# Tuning a minibinder against an anti-sigma factor antagonist

The target is an anti-sigma factor antagonist from Sphingomonadales.

Target sequence: MSGGSLDWNSEHRDGARIVAPAGRVDEATATFFAESLAASVADGGRIVIDLAEIAYMSSRGLRGLTLAQRKASEAGARIVLARPNETMREILAISRYDMIFRVFETVEEALVDEA

Starting binder: SLEEFQYGFFKFVLESNAVVAVYLMEQAGSEEDLKKVRDFLEEFKEDFKKWISKVKSKKVKEMVKEKLRELAEELEEEFPEISKALKELIGLVN

Computed backbone of the complex, before any changes:
């Protein structure tokens, strides 16, 4: 249970972990977001972050993605992003985080991406 | 207020683009990778120039310059090329 407005959802599908946070990644929830991502990448493999239910992401939330990417590299894991809504598309473009992460329109495309 | 919104935007893009630059620099293993970092910084400079030209408030301009100095100082020792690029943006804020 978060102290803010961010719910954490996770499942396994087709040999990958799909995490689907819902709500806001802001100053109140960014630490929880970053720690939950770090835990999700620890086992290696492909991690798909489903962005569809994220209402907002602050710069500290983006920092959490970068830290998770570094841990994923150390663990042999691979993070990809899927289903950005309108808000997240703008955030990724302005922040240039689409230069760090591959972004897919659907979770299905993200699950089969060959690198 | 308009000023709070404008500064919030610049705070966001400066912080996030600095993080991306650092990430790209840390992952760089070749001269080609370093060129990609430099190209990224140049693209951000062009975007910053476009965005800052729309700001009329001297207060917002001063806040943006102060944020740039803060970030450049934070990065000076470990990432001097990125720090230098941020300092160059200060000159674009008249």
């Amino acid at each position: 249970m978060s102290g803010g407005s961010l719910d954490w959802n996770s499942e396994h599908r087709d040999g990958a972990r799909i995490v689907a946070p819902a709500g806001r990644v802001d100053e109140a929830t960014a630490t929880f977001f970053a720690e939950s991502l770090a835990a999700s990448v620890a086992d290696g493999g492909r991690i798909v972050i489903d962005l569809a239910e994220i209402a907002y992401m602050s710069s500290r939330g983006l920092r959490g993605l970068t830290l998770a990417q570094r841990k994923a590299s150390e663990a042999g894991a691979r993070i990809v992003l899927a289903r950005p809504n309108e808000t997240m598309r703008e955030i990724l473009a302005i922040s240039r985080y689409d230069m760090i992460f591959r972004v897919f329109e659907t979770v299905e495309e993200a699950l089969v991406d060959e690198a | 207020s308009l000023e709070e919104f404008q500064y919030g935007f610049f705070k966001f893009v400066l912080e996030s683009n600095a993080v991306v630059a650092v990430y790209l620099m840390e992952q760089a293993g070749s001269e080609e990778d370093l060129k990609k970092v430099r190209d990224f910084l140049e693209e951000f400079k062009e975007d910053f120039k476009k965005w800052i030209s729309k700001v009329k408030s001297k207060k917002v301009k001063e806040m943006v310059k102060e944020k740039l100095r803060e970030l450049a100082e934070e990065l000076e020792e470990e990432f001097p090329e990125i720090s230098k690029a941020l300092k160059e943006l200060i000159g674009l804020v008249n």

All structures and binding changes here are computed predictions, unconfirmed by measurement.

## Round 1: Val13Leu

The Val13Leu variant is a keeper, predicted to bind far better than the starting design, and becomes the running best. On the binder's first helix, Val13 rests against target Ile94, whereas leucine only grazes it, so the contacts don't explain the gain. One possibility is that the helix benefits from losing valine, whose beta-branched side chain suits helices poorly.

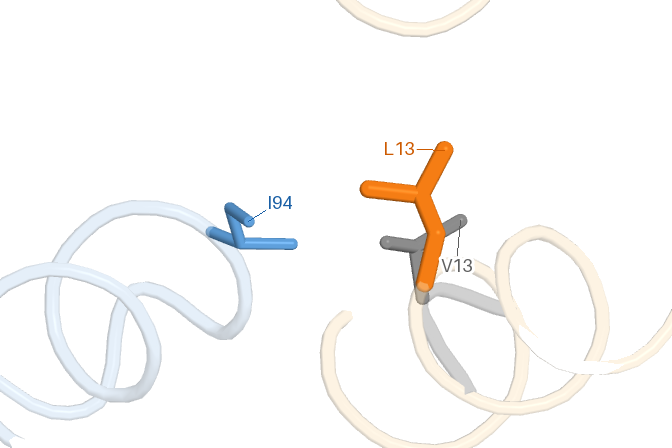
Val13Leu beside target Ile94, with the old side chain in gray, the new one in orange and the target in blue. Each close-up shows one of several predicted models, with close polar atoms joined by dashes; the text goes by what most predictions agree on, which may be fewer bonds.

## Round 2: Phe12Gln

For the Phe12Gln variant, predicted binding deteriorates sharply. Phe12, on the first helix, lies across target Ser58, Ser59, Leu62, Ile94 and Ser95, and with glutamine there is no reliably modelled complex. This flexible polar side chain presumably gives up the ring's packing without supplying anything in its place. Phe12 stays.

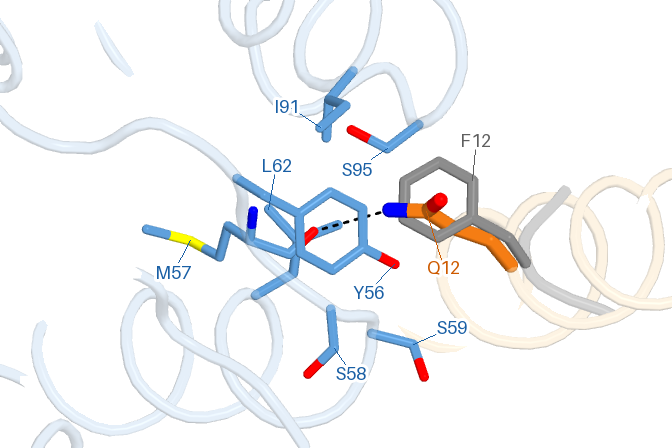
Phe12Gln with nearby target residues, including Ser58, Ser59, Leu62 and Ser95.

## Round 3: Glu15Leu

The Glu15Leu variant is predicted to engage the target about as strongly as the running best does. Glu15 on the first helix hydrogen-bonds to target Ser59, while leucine finds no lasting partner. That bond seems to add little, perhaps because water can satisfy both groups equally well. The substitution is not carried forward.

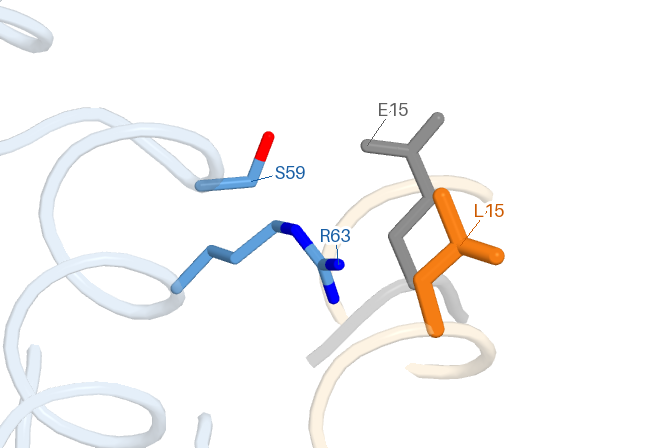
Glu15Leu with target Ser59 and Arg63.

## Round 4: Val19Asp

If Val19Asp is applied to the binder, binding is expected to go up. This first-helix position trades packing against target Thr66 for a salt bridge with target Arg63. Nearby, binder Tyr23 gains packing against target Thr66 and Arg70 and loses it against Gln69. A negative charge plausibly suits this arginine-bearing target helix better than a small hydrophobic group does. Asp19 joins the running best.

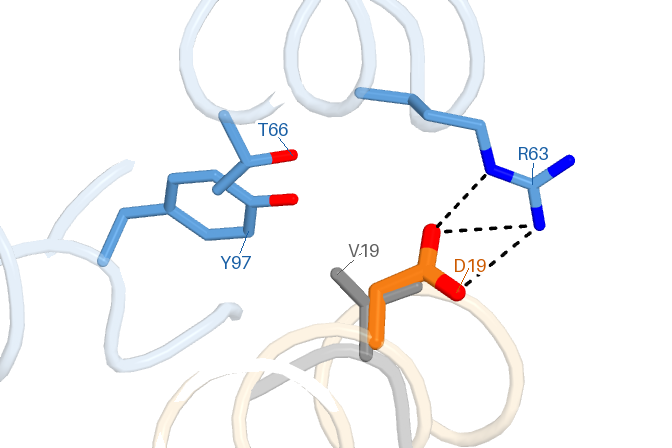
Val19Asp with target Arg63, Thr66 and Tyr97.

## Round 5: Ser16Asn

The Ser16Asn variant is one to drop, with far worse predicted binding. Ser16 sits midway along the first helix against target Ser95, and asparagine leaves the binder's placement uncertain. The likely reason is space: where a helix lies close to its partner, even a modestly larger side chain can be too much.

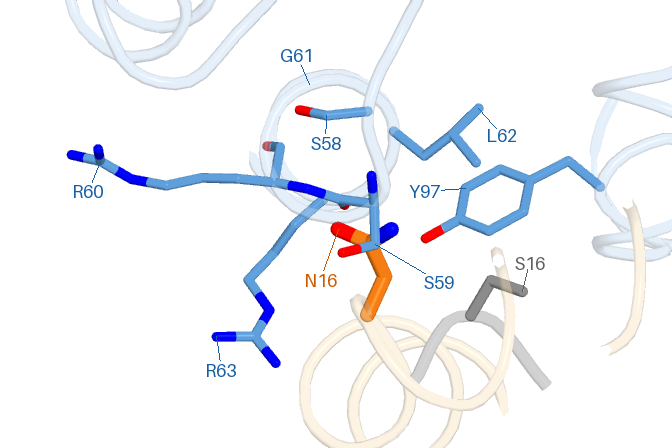
Ser16Asn laid onto the earlier design's pose, near target Ser59, Leu62, Arg63 and Tyr97.

## Round 6: Asp39Asn

For the Asp39Asn variant, predicted binding is essentially unchanged. Neither side chain at this second-helix position keeps contact with the target, so removing the charge has no obvious interaction to disturb. The running best retains Asp39.

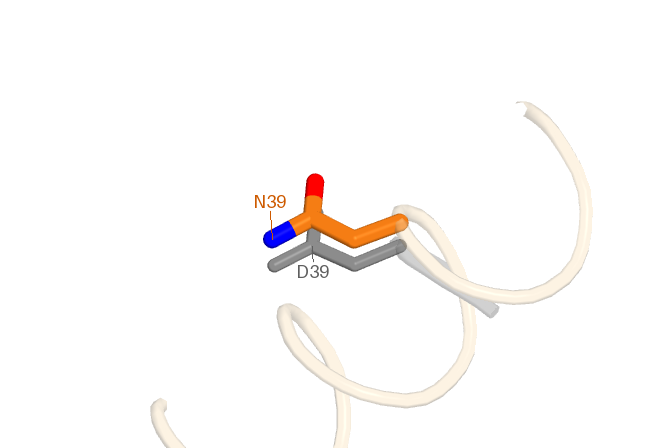
Asp39Asn, with no target residue close enough to draw.

## Round 7: Tyr23Val/Glu26Pro

The Tyr23Val/Glu26Pro variant is modelled as engaging the target far less strongly than the running best does. Late in the first helix, Tyr23 leans on target Thr66, Arg70 and Ile100, and Glu26 forms a salt bridge with target Arg70. The variant yields no dependable bound arrangement.

Valine lacks tyrosine's reach, while proline removes the charge and tends to disrupt helices. Either could be responsible, and both are discarded.

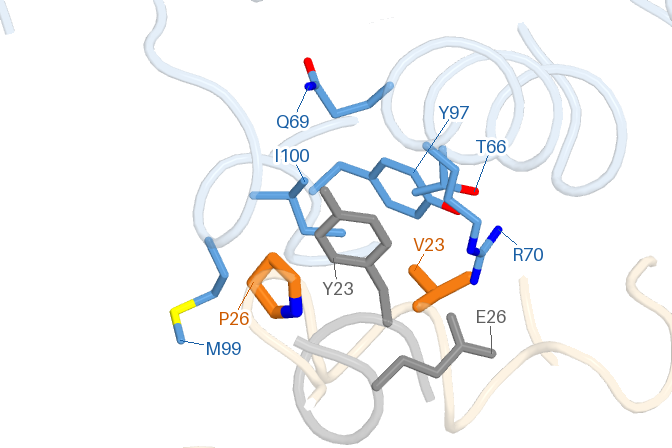
Tyr23Val/Glu26Pro laid onto the earlier design's pose, near target Thr66, Gln69, Arg70 and Ile100.

## Round 8: Val20Gln

With Val20Gln applied, binding is predicted to go down steeply. Val20 on the first helix nestles against target Tyr97 and Ile100, and the glutamine variant cannot be placed on the target with confidence. A longer, polar side chain probably matches this hydrophobic patch in neither shape nor chemistry. Val20 stays.

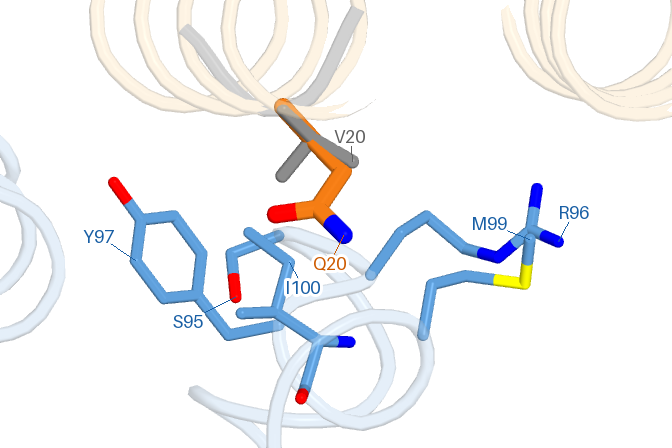
Val20Gln laid onto the earlier design's pose, near target Arg96, Tyr97 and Ile100.

## Round 9: Asn17Gln/Phe40Gln

Asn17Gln/Phe40Gln is a pair to drop, as it is predicted to bind worse. On the first helix, Asn17 hydrogen-bonds to the backbone of target Ile94; glutamine loses that bond and merely brushes target Arg96. On the second, Phe40 covers target Arg96 and Met99, and glutamine keeps only Met99.

New packing appears, with binder Val20, Tyr23 and Leu24 meeting target Arg96, Gln69 and Met99 respectively, but apparently fails to compensate. The cost could come from either substitution or both.

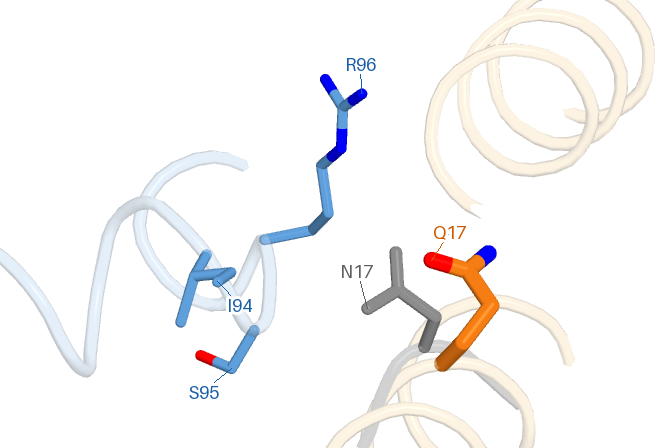
Asn17Gln with target Ile94, Ser95 and Arg96.

## Round 10: Asn17Arg/Asp19Glu

For the Asn17Arg/Asp19Glu variant, predicted binding improves, and both first-helix substitutions enter the running best. Arg17 preserves the hydrogen bond to the backbone of target Ile94 and adds packing against target Ser95 and Arg96. Glu19 keeps the salt bridge to target Arg63, extends to pair with Arg70 and rests on Thr66. Binder Glu15, Tyr23 and Leu24 also gain packing against target Ser59, Gln69 and Met99 respectively.

The longer side chains seem to reach new partners while holding the old ones, though neither can be credited alone.

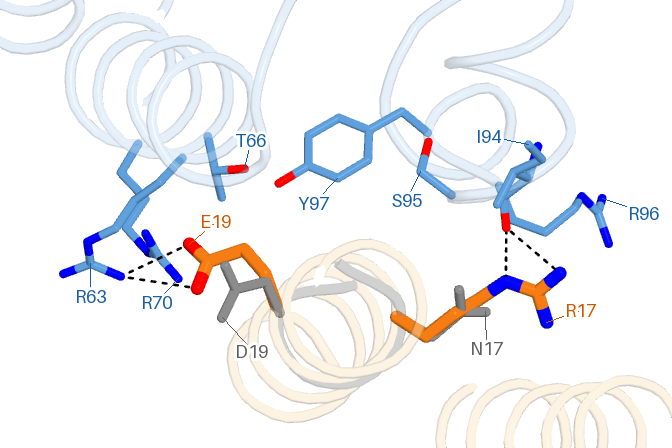
Asn17Arg/Asp19Glu with target residues including Arg63, Thr66, Arg70, Ile94 and Arg96.

## Round 11: Ser16Tyr/Glu43Trp

The Ser16Tyr/Glu43Trp variant is predicted to engage the target far more weakly than the running best does. Where Ser16 touches just target Ser95, tyrosine also meets Ser59, Leu62 and Tyr97 and hydrogen-bonds to the Ser59 backbone. However, binder Phe12 loses target Ser58, and binder Glu15 lets go of target Ser59. On the second helix, Trp43 replaces a salt bridge to target Arg96 with packing alone.

Tyrosine's bulk may displace its neighbours, the lost charge pairing may matter, or both. Neither substitution is kept.

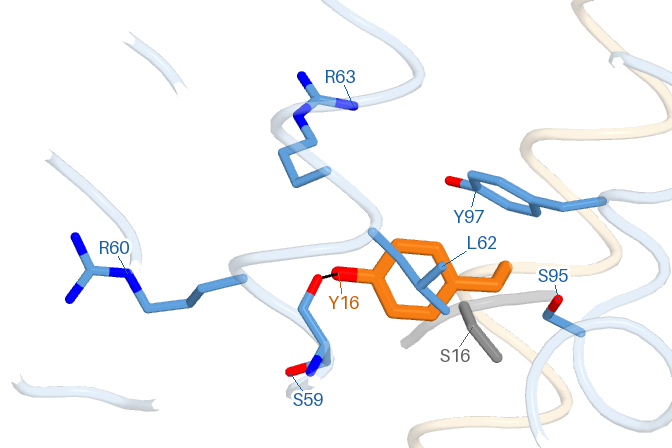
Ser16Tyr with target residues including Ser59, Leu62, Ser95 and Tyr97.

## Round 12: Leu13Ala

If Leu13Ala is applied, binding is expected to stay about flat. Alanine, like leucine, only skims target Ile94, and binder Phe12 loses its contact with target Ser95. Both alanine and leucine favor helices more than valine does, which supports the idea that this position matters more for the helix than for packing. Leu13 remains.

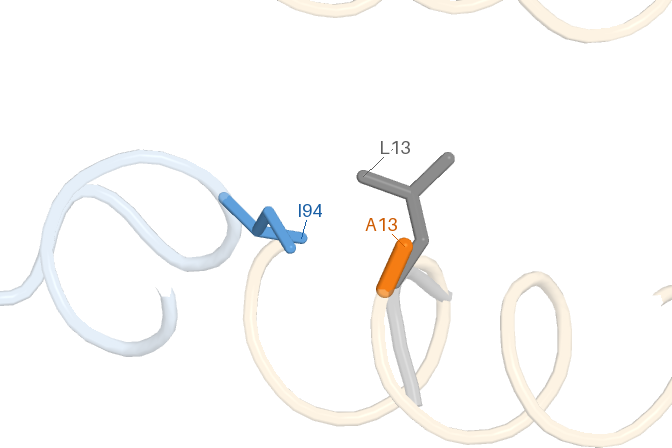
Leu13Ala beside target Ile94.

## Round 13: Trp51Tyr

The Trp51Tyr variant brings no real gain or loss in predicted binding. Neither ring makes a persistent target contact from this spot on the second helix, and exchanging one aromatic residue for another appears to be tolerated. The running best keeps Trp51.

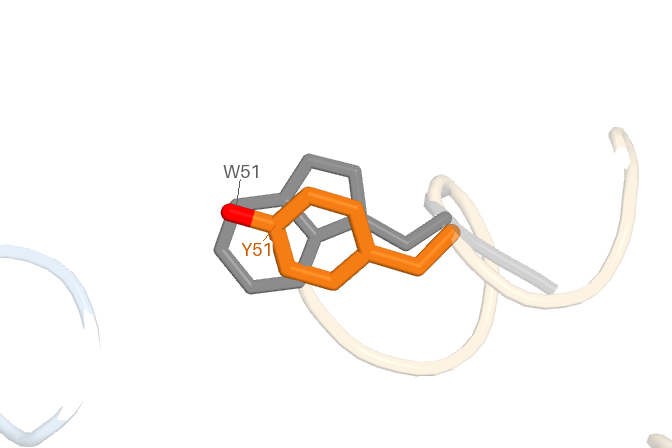
Trp51Tyr, with no target residue within drawing range.

## Round 14: Val20Trp

For the Val20Trp variant, computed binding deteriorates greatly. Tryptophan retains valine's contact with target Ile100 but loses Tyr97. Binder Tyr23 also comes off target Ile100, and binder Leu24 off target Met99. Taken with the glutamine result, this suggests a snug site that needs a compact side chain as well as a nonpolar one. Val20 stays.

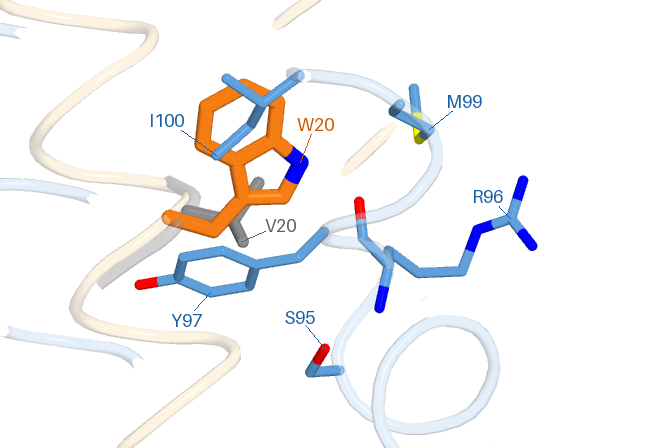
Val20Trp with target residues including Tyr97, Met99 and Ile100.

## Round 15: Glu19Val/Val37Ile

The Glu19Val/Val37Ile variant is predicted to engage the target less strongly than the running best does, and is set aside. Val19 still touches target Thr66 but cannot form the salt bridges to Arg63 and Arg70, and binder Glu15 loses its packing against target Ser59. Position 37, on the second helix, has no stable target contact either way. The lost charge is the likelier cause, in line with round 4, although Val37Ile is not tested alone.

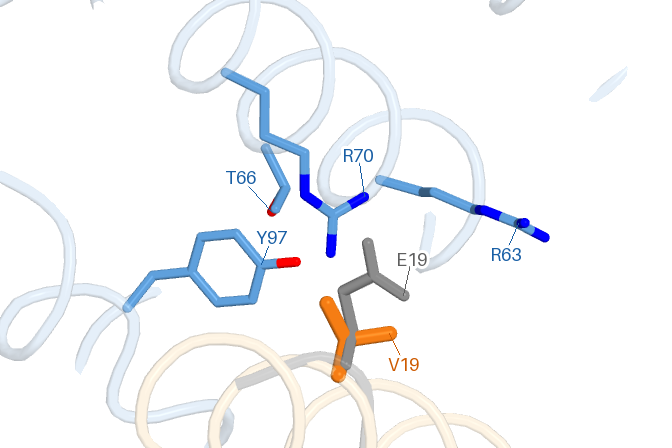
Glu19Val with target Arg63, Thr66, Arg70 and Tyr97.

## Round 16: Phe10Leu

With Phe10Leu applied, predicted binding stays roughly level. Although position 10 is on the first helix, neither phenylalanine nor leucine holds a target contact there, which probably explains the indifference. Phe10 is retained.

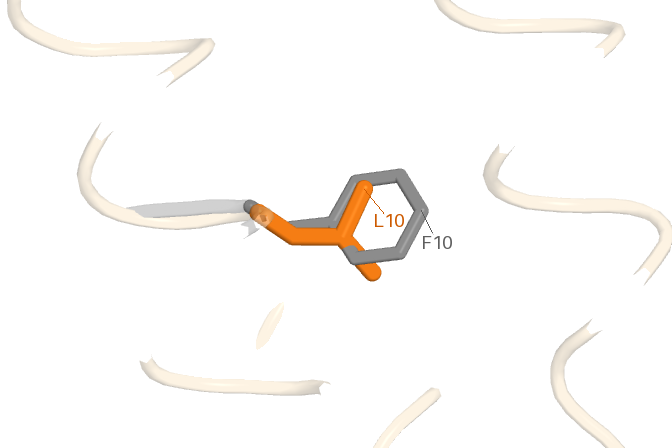
Phe10Leu, with no target residue near enough to show.

## Round 17: Phe12Asn/Lys36Met

The Phe12Asn/Lys36Met variant shows no clear gain or loss in predicted binding and is not adopted. Asn12 gives up most of the ring's packing but still touches target Ser59, and it hydrogen-bonds to target Tyr56 and to both the side chain and backbone of Ser59. On the second helix, Met36 lies against target Met99, as lysine does. Binder Glu19 gains a hydrogen bond to target Thr66 as binder Tyr23 leaves that residue, and binder Trp51 now reaches target Ile94.

Asparagine's polar contacts may replace the lost packing in a way glutamine could not, though Met36 may also contribute.

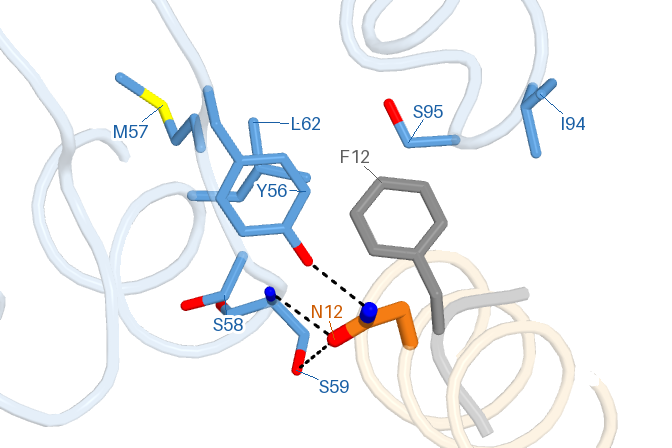
Phe12Asn with target residues including Tyr56, Ser59, Leu62 and Ile94.

## Round 18: Leu24Gln

For the Leu24Gln variant, modelled binding remains much the same. Leu24 on the first helix sits against target Met99, which glutamine hardly reaches. Target Thr66 again gains a hydrogen bond from binder Glu19 and loses contact with binder Tyr23. The leucine's packing looks dispensable, but with no improvement the running best stands.

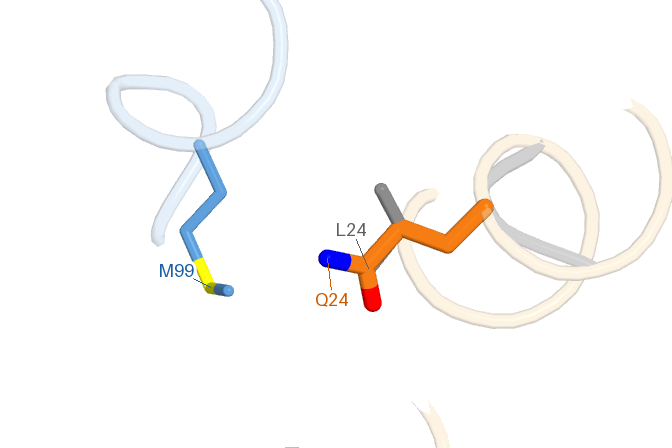
Leu24Gln beside target Met99.

## The best design

The overall best is the round 10 design, which differs from the start by Val13Leu/Asn17Arg/Val19Glu. It is predicted to bind far better than the start, and its interface is modelled with confidence.

Final binder: SLEEFQYGFFKFLLESRAEVAVYLMEQAGSEEDLKKVRDFLEEFKEDFKKWISKVKSKKVKEMVKEKLRELAEELEEEFPEISKALKELIGLVN

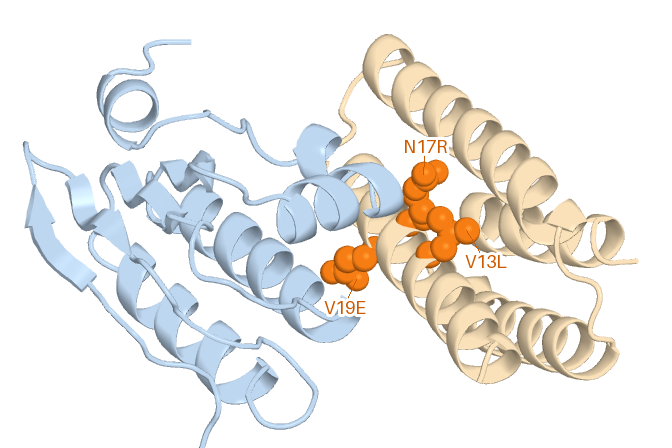
The final complex, with the target in pale blue, the binder in pale orange and the side chains that differ from the start as orange spheres.

## What this target wants from a binder

The predictions favor a binder whose first helix carries most of the interface, with small side chains at its centre: Ser16 against target Ser95, and nonpolar Val20 against target Tyr97 and Ile100. Beside them, position 19 does best with an acid facing target Arg63 and Arg70. The top combination pairs Glu19 with Arg17, which maintains a hydrogen bond to the backbone of target Ile94. Position 13 prefers helix-friendly leucine or alanine to valine.

Binder position 12 seems to need either phenylalanine's broad packing or well-placed hydrogen bonds near target Ser59, the latter seen only alongside Lys36Met. The predictions also favor keeping binder Tyr23 and Glu26 near target Arg70, and binder Phe40 and Glu43 near target Arg96. Each of those arginines thus meets an aromatic ring and an acid, although the evidence comes only from paired substitutions.

The changes to avoid are larger side chains at binder position 16, bulky or polar ones at 20, glutamine at 12, loss of the charge at 19 and probably proline within the first helix. The substitutions tried at 10, 15, 24, 39 and 51 make little predicted difference.